Researcher: The target is DNA primase from Lachnospiraceae, with this sequence: MRLFEAVKVNVTASQAAAYCGFTPNRSKMICCPFHNDKHPSMKVDRRYYCFGCGEHGDAIDFVAKYYDLSLKDAAMKLADDFGIDYDRKIPASIEIKRAQIKQNQDRLQKEQIRDLCKELSELHSFLREKKQQPVTNGNFTILKSYIDDFEYVDYLYEHYILEASDQTRKQDYKHVLEEVIRIERKYGKEYNGRSIQNVGIVGEKQAI

The starting minibinder is: GEEELERAKQRLKAAKKRLMQVFAERDEELEAAKGDPKRTAEVKAKYAPIYEVAYGKWIKELEEFNRIFLALLS

A model of the two together, with the target as the first chain:
């Protein structure tokens, strides 16, 4: 019996919910884990259905969504943990390819985080240098903007680079990336031209 | 390795703490000089070289930490 068939026959949605830590009540109901649910709104039997958000499926669908896994990985997880036998004649080349795909995904995530940390450090340095300019009649508004944004980017630097664990960086990646991009776009002309152009916003000295 | 990174982080934190202390001390003296332009100018001149030393130390430690940190992430 192939993997998906073996798991569908041997594991109910009720068993999958209990496996994930959701014990059904007497009416075979749980609080739905897939939306903000104050009351039991998901019926679990051989399949599940949420009357609150419409999420539905079998044991494999439940575990895949709960653990953020592919359907294949969820089926394999259930088969392994429930001791379910299935046809495992997988060629050695496929197992090598699967391990290589996972290794490539882990490498890509590390590269993304490293690139974000580098961009955050560069934005931090840019704003730090820009805020050090002398006040002039023509630059007060932009200089205040550099100072205010540096305070926020300095907070992001301390949070994401100095204090974050590897796990926290993975969790916060999307949010910090969005904030870095937003601020980079705000300063696009000055930020992109900094290395090759005089960033002079002064035509004359303003003594104070 | 990780020991070098942790030492660089602690040096960076210490340099920033010193820089913030310099700002706090200057701001206290500026507030005490409020309404006296001559004394205000004297306070600014007193703290200018102190600030430059503290700021330069902070930049040095920031650049060193960033170098070590990015190398360990690769």
């Amino acid at each position: 019996m192939r993997l998906f068939e073996a798991v569908k026959v041997n594991v109910t949605a009720s068993q999958a919910a209990a496996y994930c830590g959701f014990t059904p009540n007497r009416s075979k109901m749980i609080c739905c884990p897939f939306h903000n649910d104050k009351h039991p709104s998901m019926k679990v039997d051989r399949r599940y259905y949420c009357f609150g958000c419409g999420e539905h499926g079998d044991a494999i669908d439940f575990v895949a969504k709960y653990y953020d896994l592919s359907l294949k990985d969820a089926a394999m997880k259930l088969a392994d943990d429930f001791g379910i036998d299935y046809d495992r004649k997988i060629p050695a080349s496929i197992e090598i390819k699967r391990a290589q795909i996972k290794q490539n995904q882990d490498r890509l995530q590390k590269e993304q985080i490293r690139d974000l940390c580098k961009e955050l450090s560069e934005l931090h340095s840019f704003l730090r240098e820009k805020k050090q300019q002398p006040v002039t009649n023509g630059n007060f508004t932009i200089l205040k903007s550099y100072i205010d944004d540096f305070e926020y980017v300095d907070y992001l630097y301390e949070h994401y680079i100095l204090e974050a664990s590897d796990q926290t960086r993975k969790q916060d990646y999307k949010h910090v990336l969005e904030e870095v991009i937003r601020i980079e776009r705000k300063y696009g002309k000055e930020y992109n031209g900094r290395s090759i152009q005089n960033v002079g916003i002064v035509g004359e000295k303003q003594a104070i | 390795g990780e020991e070098e990174l942790e030492r660089a982080k602690q040096r960076l934190k210490a340099a920033k703490k010193r820089l913030m202390q310099v700002f706090a001390e200057r701001d206290e003296e500026l507030e005490a000089a409020k309404g006296d332009p001559k004394r205000t100018a004297e306070v600014k001149a007193k703290y200018a070289p102190i600030y430059e030393v503290a700021y330069g130390k902070w930049i040095k430690e920031l650049e060193e930490f960033n170098r070590i940190f990015l190398a360990l992430l690769s």

Modeller: Every structure and binding outcome here comes from computation, not from measurement.

Researcher: The first step is L73M. In the binder's second helix, L73 rests against the target's R114 and C117. What does methionine do?

Modeller: It ranks higher and becomes the baseline. M73 keeps the contact with R114 and trades C117 for the target's I113. Its longer, flexible side chain probably reaches that hydrophobic neighbor more easily.

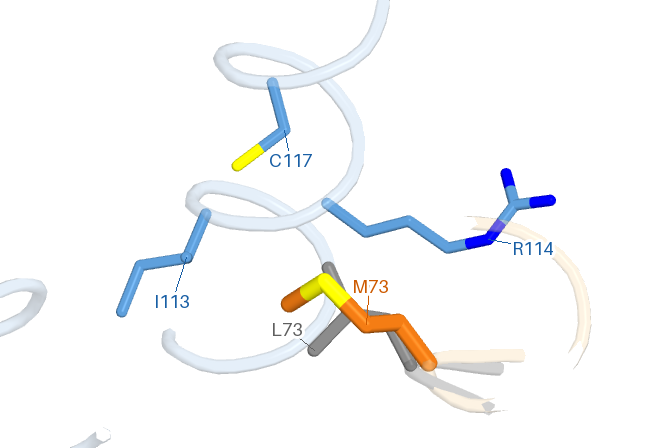
L73M beside target I113, R114 and C117, with the old side chain gray, the new one orange and target residues blue. In every panel, a dashed line is a polar contact in that particular model; a bond that most other predictions lack is treated as absent in the text.

Researcher: Binder L70 touches target K118 and makes a backbone hydrogen bond to R114. What happens with L70F?

Modeller: Computed binding goes up, so F70 joins M73 in the baseline. The bond to R114 is gone, but the ring lies against target C117, K118 and S121, and likely covers that surface better. Binder N66 also gains a hydrogen bond to S121 while losing its packing against target Y157.

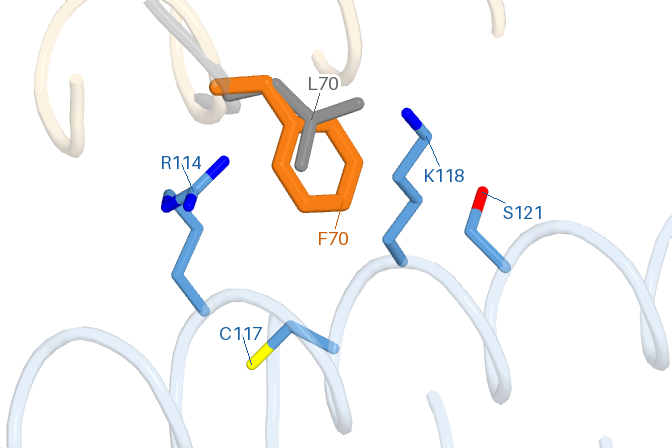
L70F with target R114, C117, K118 and S121, the old binder superimposed on the new pose.

Researcher: In the binder's first helix, F23 only grazes target I208. How does F23I fare?

Modeller: It ranks about the same, and the baseline keeps F23. Isoleucine makes no consistent contact with the target, which suggests the ring contributes little to the interface.

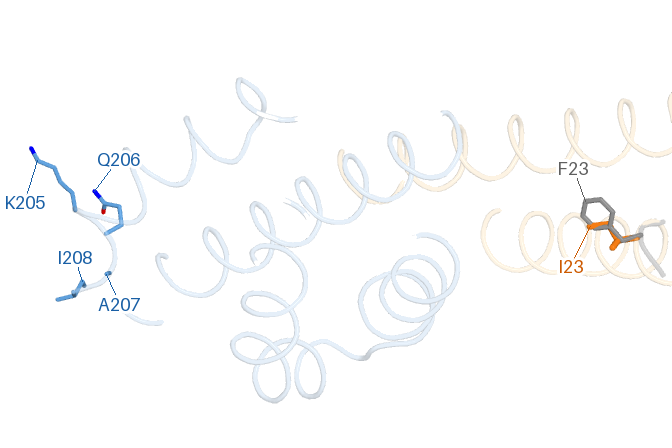
F23I with target K205, Q206, A207 and I208.

Researcher: S74, at the binder's tip, just brushes target R114. What about S74Q?

Modeller: Computed binding holds level, so serine stays. Glutamine finds no lasting partner despite its greater reach, perhaps because the end of the chain is loosely held.

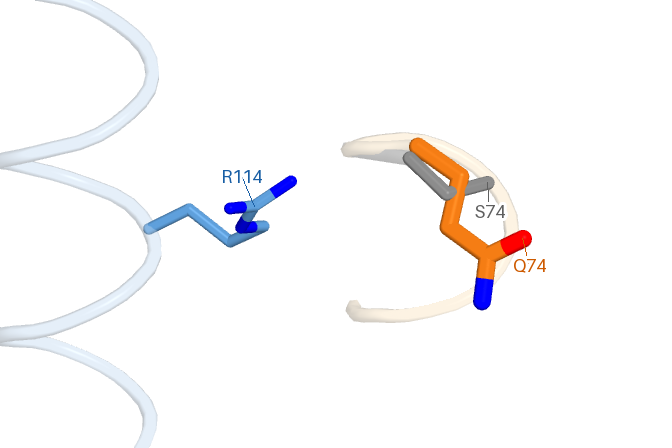
S74Q with target R114.

Researcher: Binder M73 sits against target I113 and R114. What does M73N do?

Modeller: That substitution ranks lower and is dropped. Asparagine loses I113 and only skims R114. It is probably too short and polar for a spot where both leucine and methionine offer a nonpolar surface.

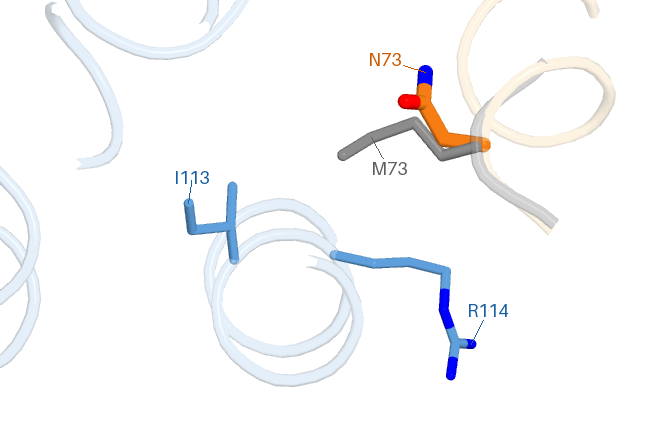
M73N with target I113 and R114.

Researcher: Back at binder S74, with its faint contact to target R114, what comes of S74E?

Modeller: The ranking is essentially unchanged, and so is the baseline. Glutamate could in principle pair with arginine, but here its contact with R114 remains marginal and no salt bridge appears.

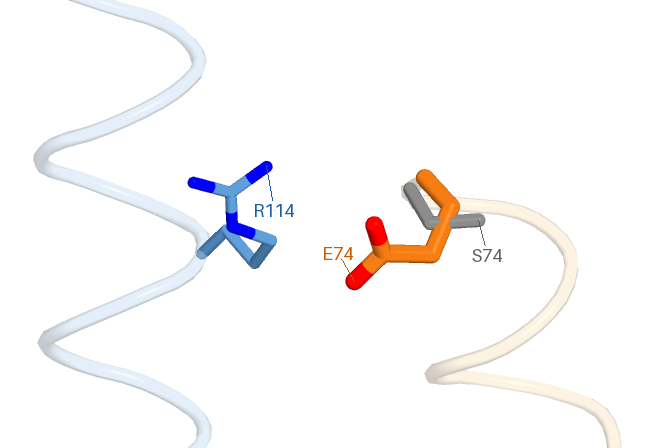
S74E with target R114.

Researcher: F65, in the binder's second helix, lies against target I161 and L162. How does F65W compare?

Modeller: Computed binding goes down sharply, and F65 stays. Tryptophan still touches both residues, but hydrogen bonds vanish elsewhere, from binder K9 to the target's L162 backbone and from binder N66 to target S121. The larger ring may nudge the binder out of its best alignment.

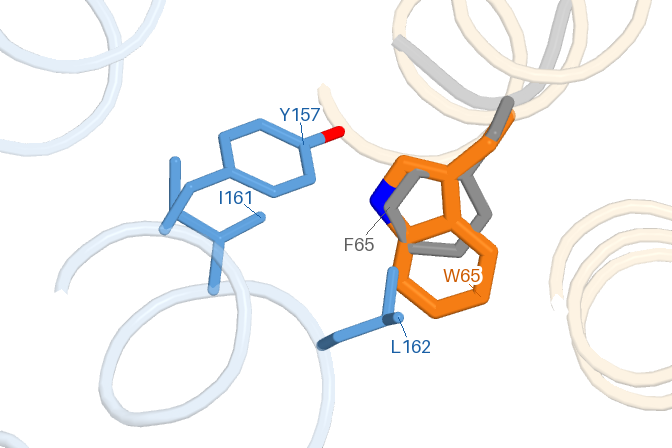
F65W with target Y157, I161 and L162.

Researcher: One helical turn along, binder F69 contacts target C117, I161 and R169. What happens with F69D?

Modeller: It ranks far lower and is set aside. The binder can no longer be placed reliably, so there are no new contacts to describe. A likely cause is that a small, charged side chain cannot replace a ring on this largely nonpolar patch, even with an arginine nearby.

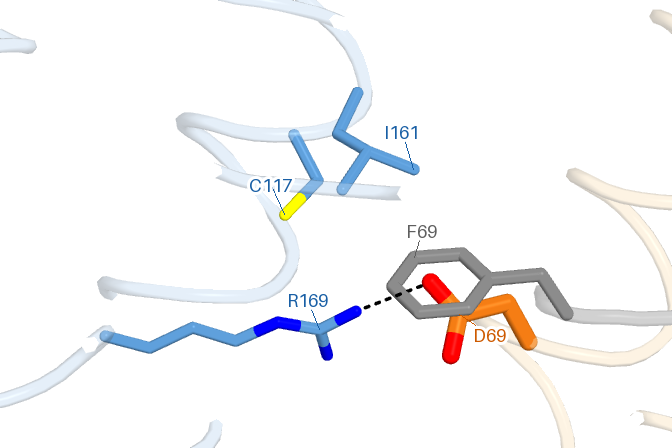
F69D with target C117, I161 and R169.

Researcher: In the first helix, binder K9 touches target L162, hydrogen bonds to its backbone and forms a salt bridge with E163. What about K9M?

Modeller: Computed binding goes down, so lysine stays. Methionine keeps the nonpolar contact with L162 but can form neither the hydrogen bond nor the salt bridge. That points to lysine's charged tip as the useful part.

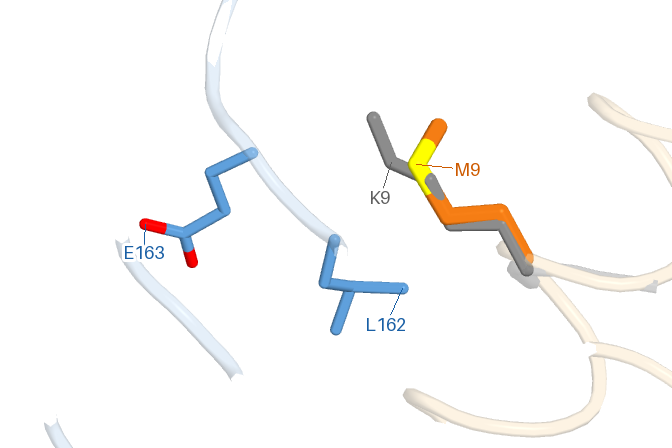
K9M with target L162 and E163.

Researcher: Binder I59, in the second helix, leans on target R128. What does I59V do?

Modeller: This step ranks higher, and V59 enters the baseline alongside F70 and M73. Valine still touches R128, and binder N66 regains its packing against target Y157. Losing a methyl group may let the helix settle more comfortably, though the contact at position 59 does not itself explain the gain.

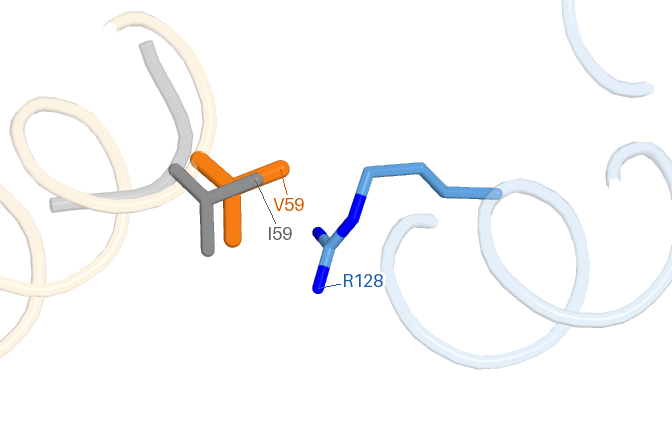
I59V with target R128.

Researcher: A turn earlier, binder Y55 lies across target R128 and Q132. How does Y55N fare?

Modeller: There is no appreciable change in rank, and the baseline keeps tyrosine. Asparagine leaves R128 and retains only a light touch on Q132, so the ring's contacts seem to add little.

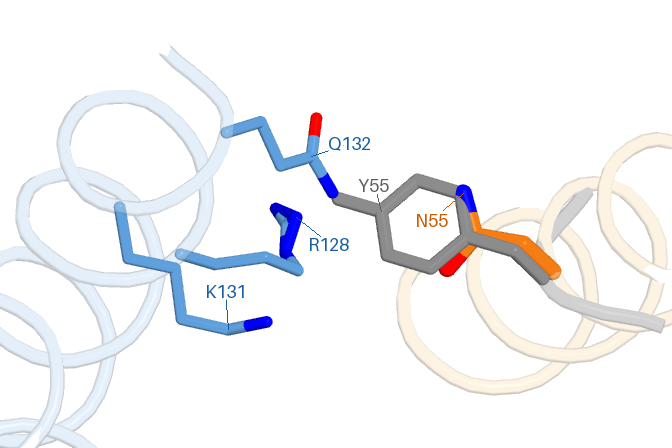
Y55N with target R128, K131 and Q132.

Researcher: Binder K9 bonds to the target's L162 backbone and pairs with E163. What comes of K9Y?

Modeller: The design ranks lower, and K9 is retained. Tyrosine touches both residues and hydrogen bonds to E163, but the backbone bond and salt bridge are lost. Binder K13 also loses its salt bridge to E163, and binder M73 leaves target I113. As with methionine, a neutral side chain appears to be a poor stand-in for the positive charge.

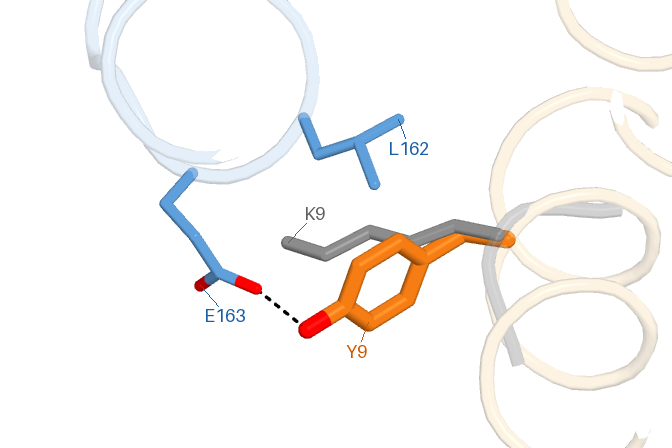
K9Y with target L162 and E163.

Researcher: Binder F70 covers target C117, K118 and S121. With V59 now present, what does F70L do?

Modeller: Computed binding goes down, so F70 remains. Leucine reaches C117 and K118 but not S121. The hydrogen bond from binder N66 to S121 disappears, as does the salt bridge from binder K9 to target E163. This agrees with the earlier step at this position, where the ring's broader reach seems to help.

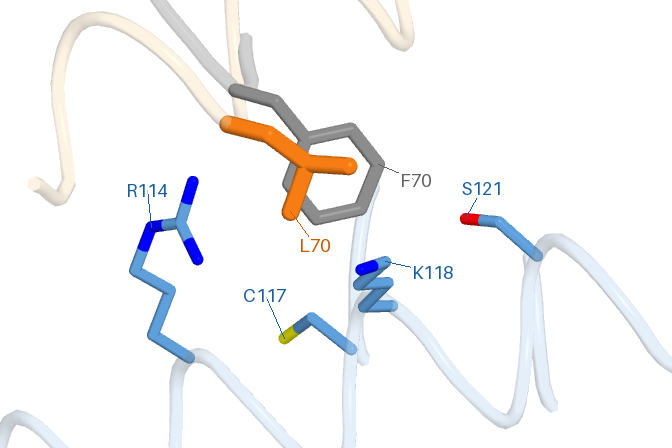
F70L with target R114, C117, K118 and S121.

Researcher: Binder V59 rests on target R128. How does V59Q compare?

Modeller: It ranks lower and is not kept. Glutamine hardly meets R128, and binder Y55 loses its contact with that arginine too. The position seems to suit a compact nonpolar group, with valine ahead of isoleucine as well as glutamine.

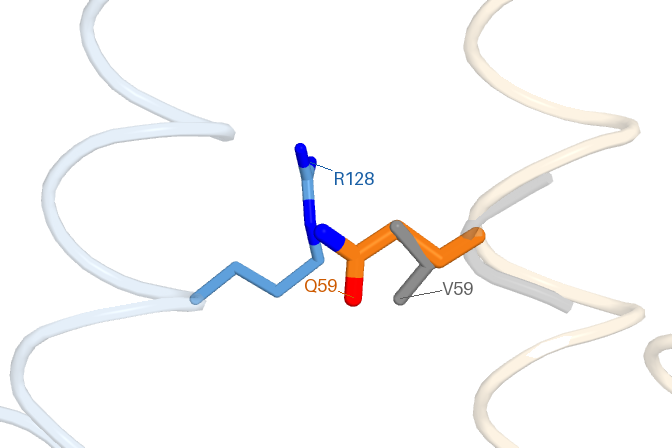
V59Q with target R128.

Researcher: Further along the second helix, binder L62 nestles against target H124, R128 and Y157. What happens with L62Q?

Modeller: Computed binding goes down, leaving leucine in the baseline. Glutamine hydrogen bonds to H124 and R128 and still touches Y157, but binder K9 loses its salt bridge to target E163, and binder N66 its bond to target S121. The new bonds probably fail to repay those losses and the cost of taking an amide out of water.

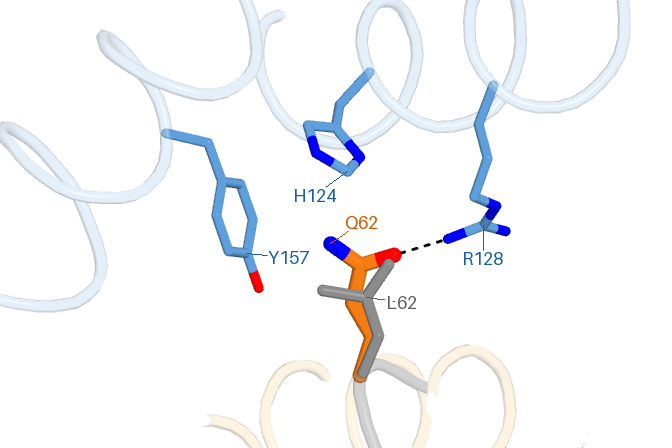
L62Q with target H124, R128 and Y157.

Researcher: Returning to binder F65, against target I161 and L162, what about F65I?

Modeller: That substitution ranks far lower, and phenylalanine stays. Isoleucine keeps L162 but misses I161. Binder K9 and K13 lose their salt bridges to target E163, and binder N66 its packing against target Y157. Since both a smaller and a larger hydrophobic residue fare much worse, shape probably matters here beyond hydrophobicity alone.

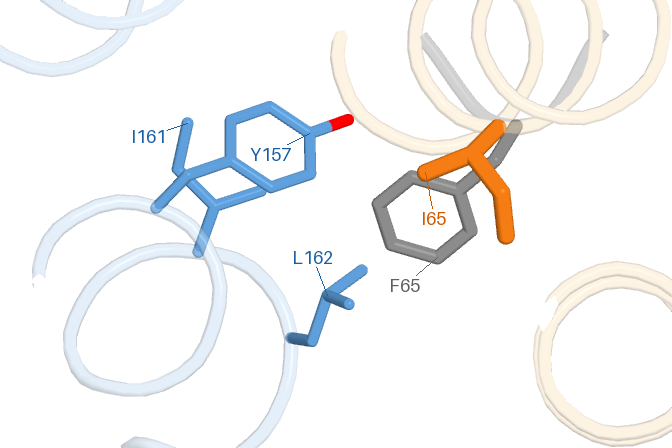
F65I with target Y157, I161 and L162.

Researcher: Binder F70 spans target C117, K118 and S121. How does F70I fare?

Modeller: It ranks lower, so the baseline stands. Isoleucine touches only K118, and binder K9 loses its salt bridge to target E163. Like leucine, it seems unable to cover the surface that the ring does.

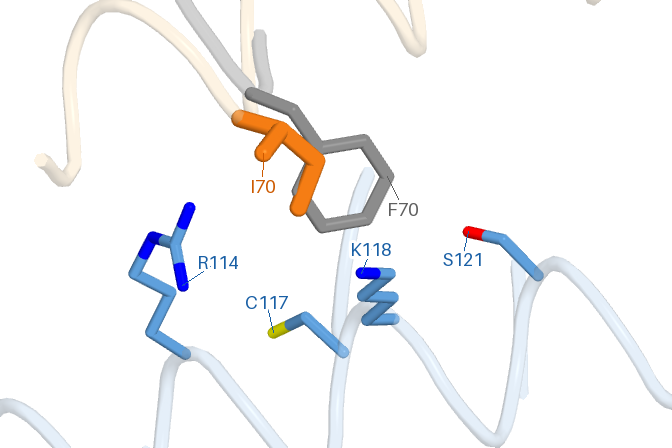
F70I with target R114, C117, K118 and S121.

Researcher: Which design is best overall?

Modeller: The one carrying I59V, L70F and L73M. It ranks far higher than the start, and its interface is predicted with confidence. Its sequence is: GEEELERAKQRLKAAKKRLMQVFAERDEELEAAKGDPKRTAEVKAKYAPIYEVAYGKWVKELEEFNRIFFALMS

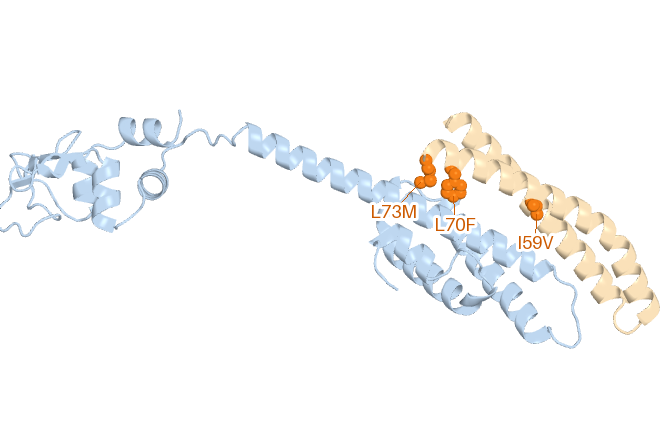
The whole final complex, with the target pale blue, the binder pale orange and side chains that differ from the start as orange spheres.

Researcher: What does this target want from a binder?

Modeller: The predictions favor a closely fitted nonpolar face on the binder's second helix. The most sensitive positions tested are F65, against target I161 and L162, and F69, against target C117, I161 and R169. Around them, the preferred binder residues are a compact valine at 59, leucine at 62, phenylalanine at 70 to reach target S121, and methionine at 73 to reach target I113. On the first helix, they favor lysine at 9, facing target E163 and the L162 backbone.

Binder L12, K13, K16, Y51, W58 and N66 also contact the target in the model, but no substitution tests their importance. The changes tried at binder positions 23, 55 and 74 make little difference. For predicted binding, the things to avoid are polar side chains at 59, 62 and 73, aspartate at 69, a larger or smaller residue at 65, a smaller aliphatic one at 70, and loss of the positive charge at 9.